# Side-chain swaps in a minibinder for a bacterial carrier domain-containing protein

The target is a bacterial carrier domain-containing protein.

Target sequence: MKPDLSEYVASRVAILDRVRRILRDTMKLKIEAEAIDPDAPLFGTGLGMDSVDAVELLMQLDSVFGLYLAGSPQDFVKIRTVNTIVDAVMELGDEP

Starting binder sequence: SRERERRRARHRRVVRFIKRQAYREVREDRGLEPTPEILLRLFRERFPDFSDELVELFLEELNQ

In silico complex, binder last:
Amino acid sequence: MKPDLSEYVASRVAILDRVRRILRDTMKLKIEAEAIDPDAPLFGTGLGMDSVDAVELLMQLDSVFGLYLAGSPQDFVKIRTVNTIVDAVMELGDEP
Amino acid sequence: SRERERRRARHRRVVRFIKRQAYREVREDRGLEPTPEILLRLFRERFPDFSDELVELFLEELNQ
Repeated sequence: MKPDLSEYVASRVAILDRVRRILRDTMKLKIEAEAIDPDAPLFGTGLGMDSVDAVELLMQLDSVFGLYLAGSPQDFVKIRTVNTIVDAVMELGDEP
Repeated sequence: SRERERRRARHRRVVRFIKRQAYREVREDRGLEPTPEILLRLFRERFPDFSDELVELFLEELNQ
């Protein structure tokens, strides 16, 4: 039995919107959340996130989605872009 | 200043989170006693570029 594509797409869009808002608020960005390129690198030449920003983002993702991220190197791979965060949330997220 | 206080509070929340997650990892994943020595070693290994301020805040958290 195939999952309902309509429900899958709606779920992904909702998670994408939440992640963009979390990122904007965490980094105090002055742009609309919808303007954040979901494939733009968050570190380095992209949004310029530093290690403290990255940990704070992990804190918010853990709090909001229940991802149980410990700040290991593998966890930092998950937060390279908004899209990789969304992928992680859909794979690992806390569901009732 | 207010900005300095907010930055220090933010940094304290960050190191507290790191300590909590390291504690869980050491005890639950590695099966070791999460002593301050082990937690500090893990912190330094994973965040070698943290400022002296962040290192001192982490040490304060280990003493609580």

All structures and binding effects described here are predicted by computation rather than measured in a laboratory.

## Variant 1

Is the H11Y and E25Y variant an improvement over the starting design for binding the target?

Prediction: Yes, an improvement. On the binder's first helix, H11 only grazes target V52, whereas Y11 rests against it. Binder E25 has no lasting contact, whereas Y25 reaches target A70. The added ring packing may outweigh the loss of binder Q21's hydrogen bond to the target L69 backbone. Both swaps carry forward into the baseline, the best design so far.

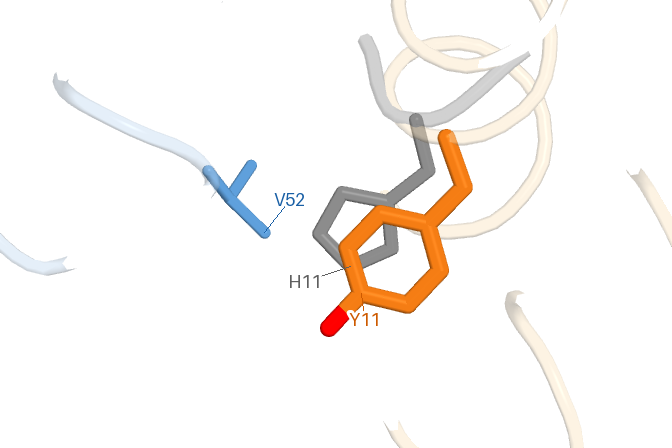
H11Y beside target V52, with the old side chain gray, the new one orange and the target blue. Here and below, any dashes link polar atoms that lie close in one sampled model; the description keeps to bonds found in a majority of the models.

## Variant 2

Would you expect E28I and F50Q to destabilise the binder–target complex?

Prediction: Yes, it is likely greatly destabilised. Binder E28 makes no regular contact, but F50, in a loop, sits against target S51 and V52. The variant cannot be placed reliably on the target, perhaps because polar glutamine covers that patch poorly. The baseline stays.

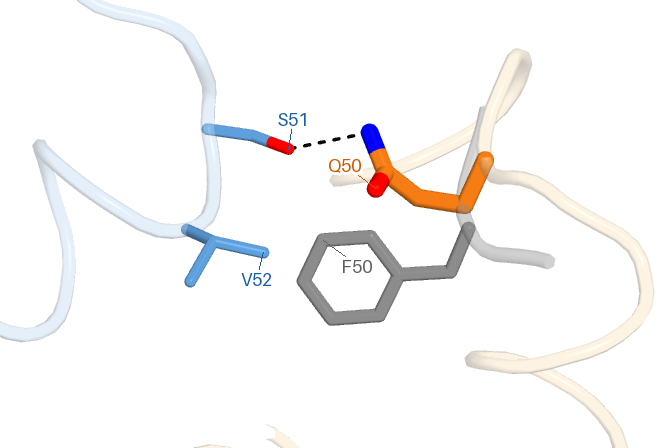
F50Q with target S51 and V52.

## Variant 3

Is there any binding benefit from E28Y and D49R?

Prediction: None; the pair is a liability. Binder position 28 engages the target neither before nor after. In the binder's loop, D49 hydrogen-bonds to target S51, while R49 finds no partner. Losing that short hydrogen-bond acceptor plausibly explains the setback. Neither swap is kept.

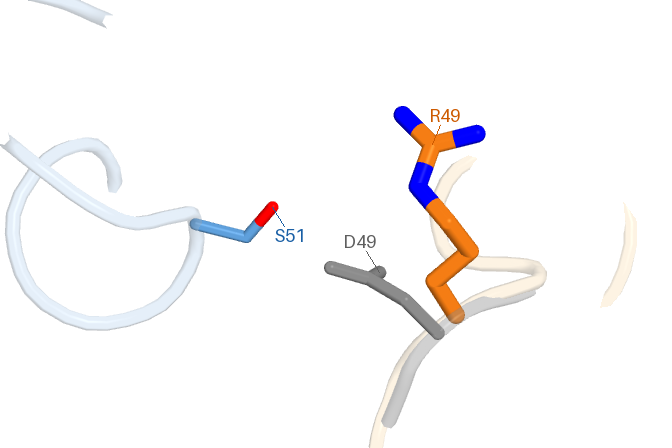
D49R with target S51.

## Variant 4

Do F17K and Q21D improve binding, or are they a liability?

Prediction: They are a major liability. From the binder's first helix, F17 covers target V55, L58 and M59, and Q21 touches target A70. No dependable binding arrangement emerges after the swaps, probably because charges are costly to bury against nonpolar groups. Both are discarded.

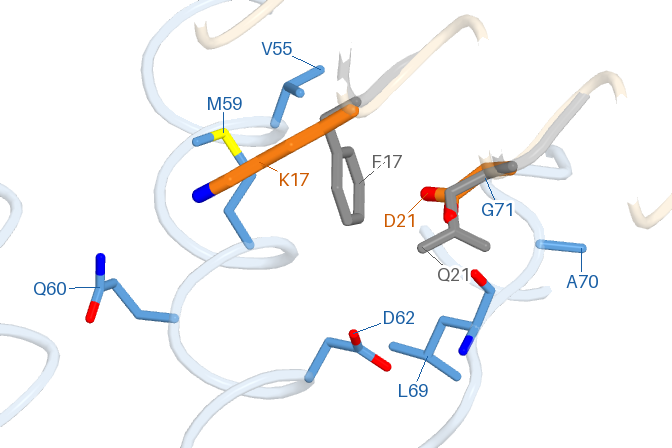
F17K and Q21D laid onto the earlier design's pose, with target residues including V55, M59, D62 and A70.

## Variant 5

Is the R10Y and D49I variant a better binder than the baseline?

Prediction: No, it is a large step backward. Binder R10, on the first helix, forms salt bridges with target D53 and E56, and binder D49 hydrogen-bonds to target S51. Tyrosine lacks the charge and isoleucine the acceptor, which may be why the variant's placement is uncertain. The baseline stands.

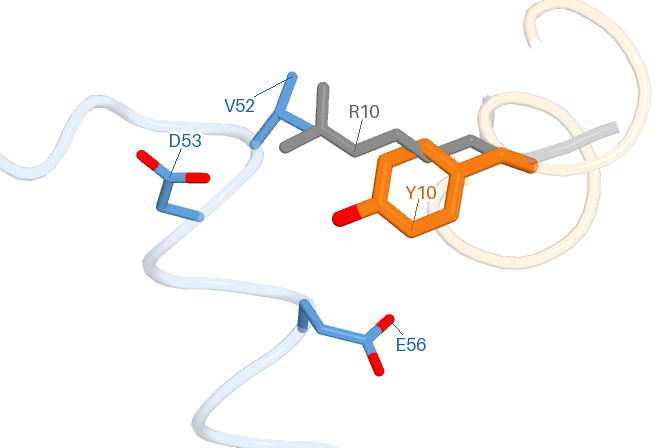
R10Y with target V52, D53 and E56.

## Variant 6

Would you expect R46A and L54V to destabilise the complex?

Prediction: Yes, likely severely. R46, on the binder's second helix, leans on target S72, while L54, on its third, brushes target V52. Neither replacement keeps its contact, suggesting that the smaller side chains fall short. Both swaps are dropped.

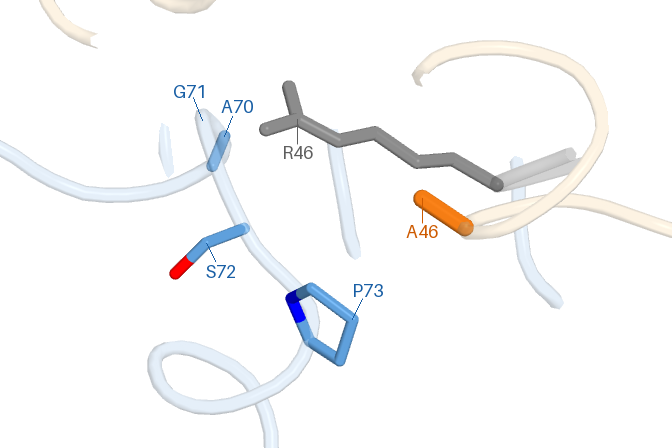
R46A with target A70, G71, S72 and P73.

## Variant 7

Does binding gain anything from V26A and R46F?

Prediction: Yes, a benefit is expected. Where binder R46 meets only target S72, F46 lies along the target's A70, G71, S72 and P73. Binder Q21 also regains its hydrogen bond to the target L69 backbone. Binder position 26 has no regular contact either way, so the flat ring is the likelier contributor, though it is not tested alone. Both swaps join the baseline.

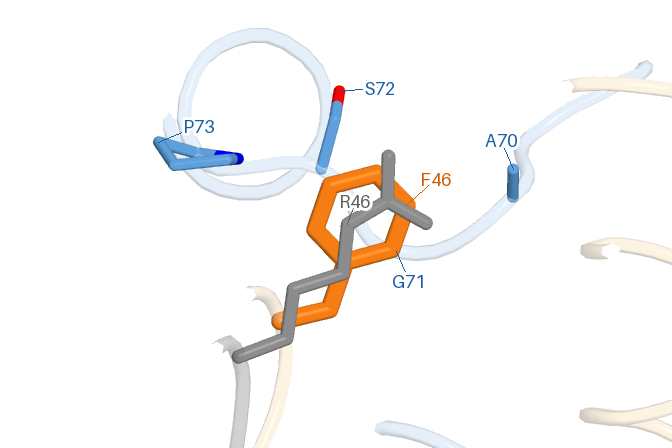
R46F with target A70, G71, S72 and P73.

## Variant 8

Do F17W and F50Y help binding or hinder it?

Prediction: They hinder it greatly. Binder W17 keeps target V55, L58 and M59 but trades D62 for A70; binder Y50 still meets target S51. Despite new contacts elsewhere, binder Q21 and Y25 both lose target A70, and Q21 loses its hydrogen bond. The larger rings may shift how the binder sits. The baseline is unchanged.

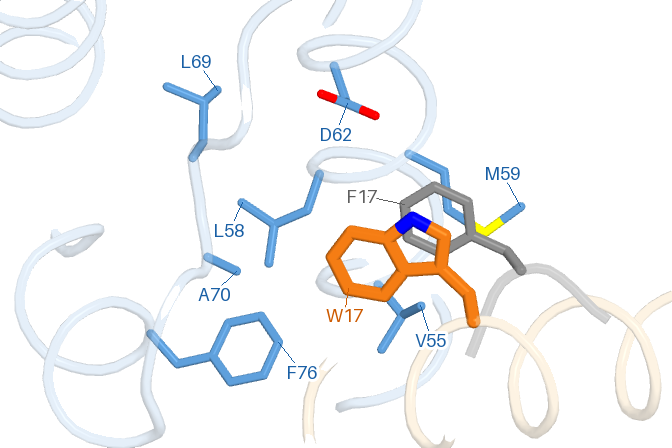
F17W with target residues including V55, L58, M59, D62 and A70.

## Variant 9

Is the R24F and F46N variant an improvement over the baseline for binding?

Prediction: No, it falls far behind. Position 24, on the binder's first helix, contacts target Y68 with either side chain. Binder N46, however, only skims target P73, where F46 spans A70 through P73. That lost coverage probably matters, and binder Q21 also loses its hydrogen bond, although binder D49 gains one to target S51. Neither swap stays.

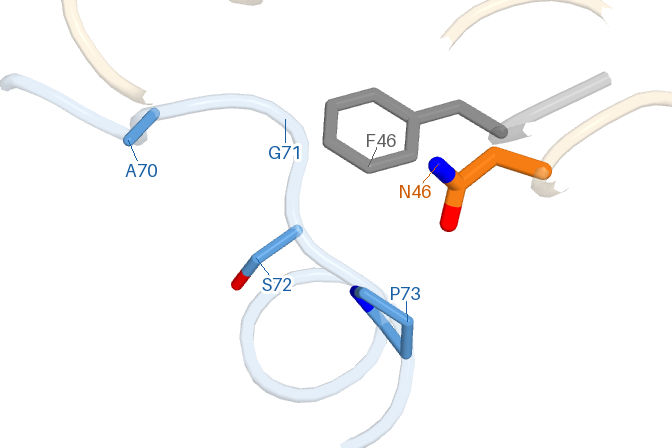
F46N with target A70, G71, S72 and P73.

## Variant 10

Should E28A and F50L be expected to destabilise the complex?

Prediction: Yes, likely by a wide margin. Binder E28 has no consistent contact to lose, while F50 rests on target S51. The variant has no trustworthy bound structure, hinting that hydrophobicity alone cannot replace the ring. The baseline holds.

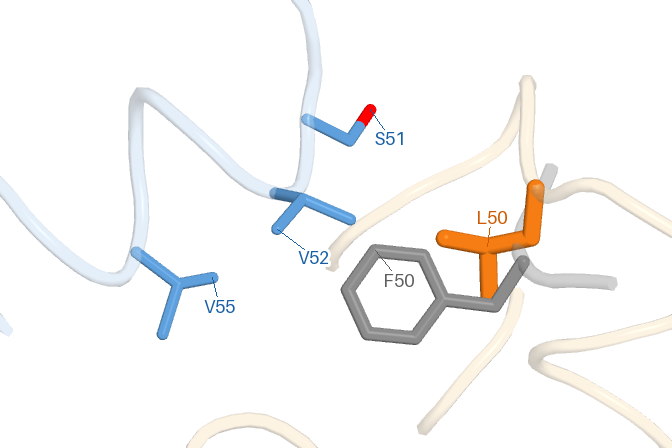
F50L with target S51, V52 and V55.

## Variant 11

Is there any binding benefit from F50H?

Prediction: None; it is a serious liability. Binder H50 gives up the contact F50 makes with target S51. Further away, binder F17 loses target L58 and D62, and binder Q21 its hydrogen bond, although binder F17 and Y25 find other partners. This lone swap suggests that phenylalanine seats the wider interface in a way a smaller, more polar ring cannot. F50 stays.

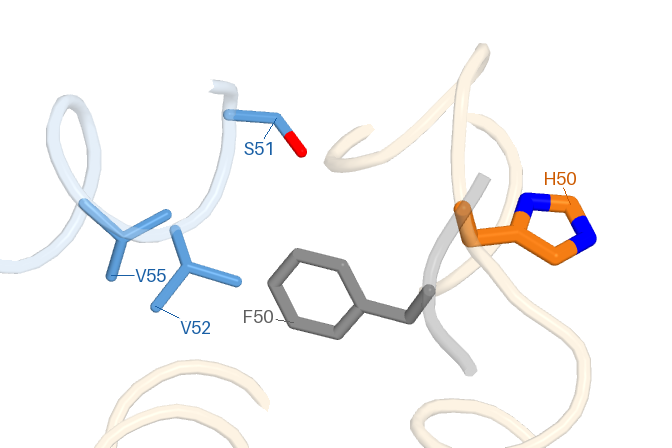
F50H with target S51, V52 and V55.

## Variant 12

Do F17L and F47L improve binding, or are they a liability?

Prediction: They are a severe liability. Binder F17 spans target V55, L58, M59 and D62, while F47, in the binder's loop, meets target V55 and F76. With two leucines, no convincing fit is found, possibly because they underfill the space around target V55. Both rings are retained.

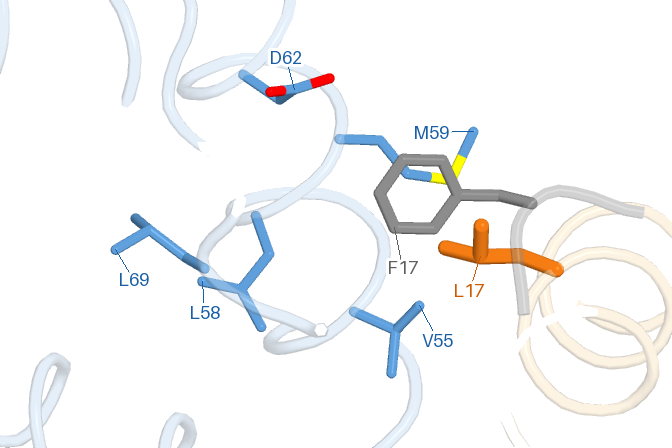
F17L with target V55, L58, M59, D62 and L69.

## Variant 13

Does the V14Q and F46Q variant bind better than the baseline?

Prediction: No, far worse. V14, on the binder's first helix, presses on target V55, and binder F46 covers target A70 through P73. Burying polar amides at these sites is plausibly costly, but the variant's position is too uncertain to show its contacts. Neither swap is adopted.

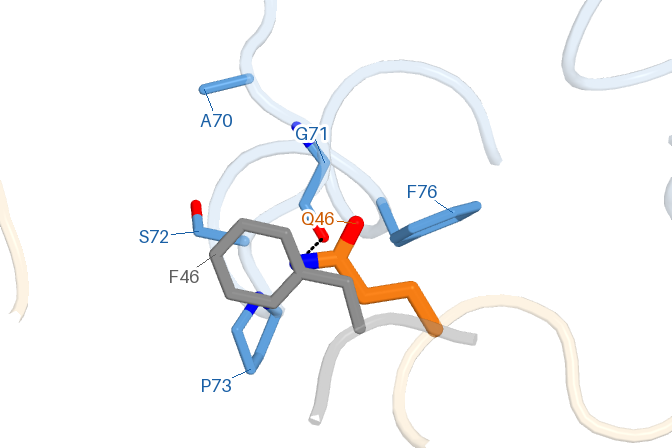
F46Q with target A70, G71, S72, P73 and F76.

## Variant 14

Would you expect R10I and L54F to destabilise the complex?

Prediction: Yes, likely very much. Isoleucine cannot reproduce binder R10's salt bridges to target D53 and E56, and binder F54 adds bulk where L54 only just reaches target V52. Either could explain why no clear binding mode emerges. The baseline remains.

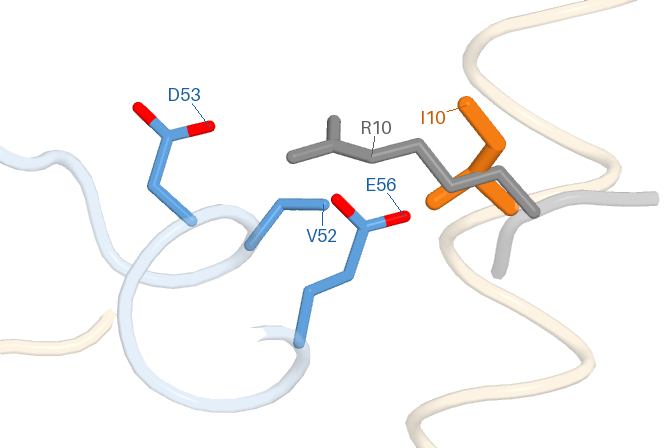
R10I with target V52, D53 and E56.

## Variant 15

Do F17L and R24D bring any binding benefit?

Prediction: None; they carry a heavy cost. Leucine offers less surface than binder F17 to target V55, L58 and M59. Aspartate shortens binder R24, which lies against target Y68, and reverses its charge. Both may contribute, though the new complex cannot be modelled with confidence. Both are set aside.

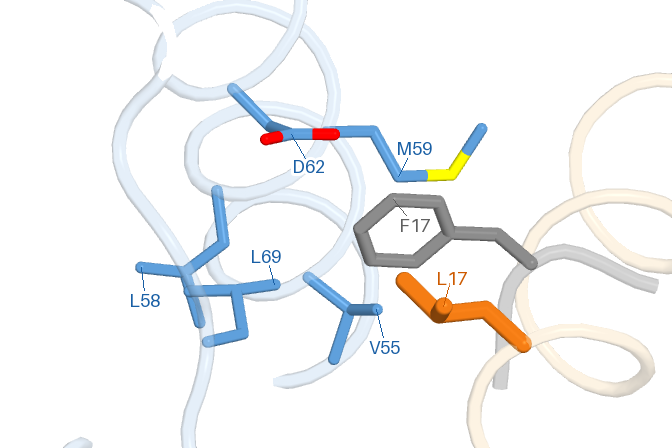
F17L beside target V55, L58, M59, D62 and L69.

## Variant 16

Do E28W and F50V strengthen binding or weaken it?

Prediction: They weaken it sharply. Binder E28 has no settled target partner, whereas F50 touches target S51. The variant's docking is unresolved, but short, branched valine probably cannot fill the ring's place. The baseline is kept.

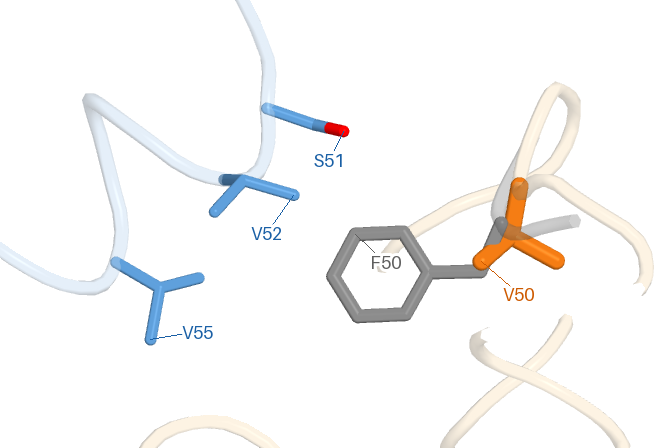
F50V with target S51, V52 and V55.

## Variant 17

Is the R20K variant an improvement over the baseline for binding the target?

Prediction: Yes, an improvement. On the binder's first helix, R20 makes no persistent contact, but K20 forms a salt bridge with target D62, the likely source of the gain. Both side chains are positive, and the contacts do not explain why only lysine pairs up. The swap carries forward.

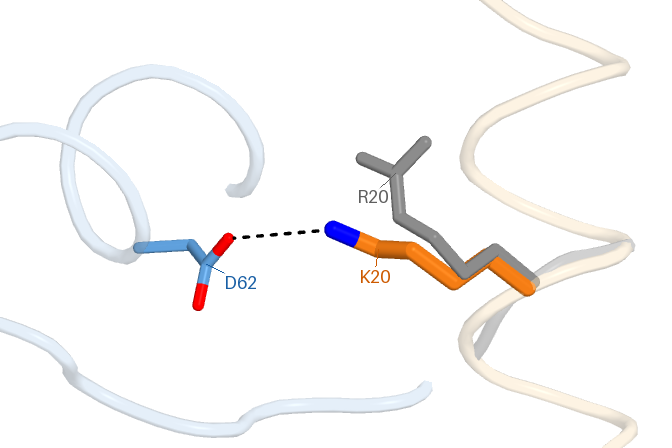
R20K with target D62.

## The final design

The best design combines H11Y, R20K, E25Y, V26A and R46F. It is predicted to bind far better than the start, with a confidently modelled interface.

Final binder sequence: SRERERRRARYRRVVRFIKKQAYRYAREDRGLEPTPEILLRLFREFFPDFSDELVELFLEELNQ

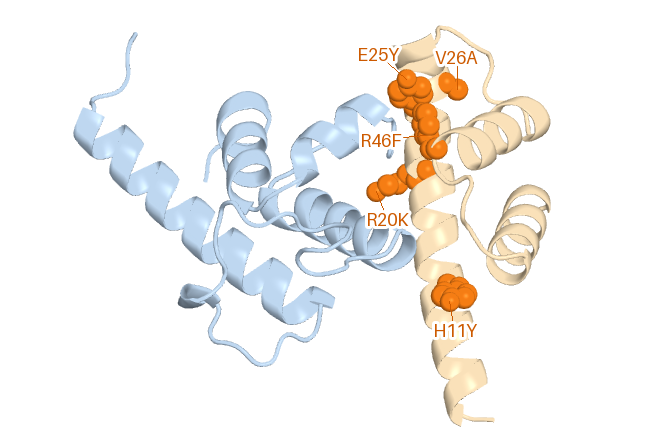
The final complex, with the target pale blue, the binder pale orange and side chains that differ from the start as orange spheres.

## What does this target want from a binder?

The predictions favor a nonpolar centre, with binder V14, F17, I18 and F47 gathered around target V55. They also favor phenylalanine on either side: binder F46 along target A70 through P73, and binder F50 against target S51 and V52.

Around this centre, they favor positive side chains facing acids, with binder R10 at target D53 and E56 and binder K20 at target D62. Binder Y11 and Y25 add ring packing at target V52 and A70, respectively. Binder Q21 hydrogen-bonds to the target L69 backbone, and the long side chain of binder R24 rests on target Y68.

The predictions argue against charged or polar groups in the centre, resizing binder F17, putting alanine or an amide at binder position 46, removing binder R10's charge or D49's acceptor, and every tested replacement of binder F50. Only F50H and R20K are tested alone, so the other preferences are inferred from paired swaps and modelled contacts.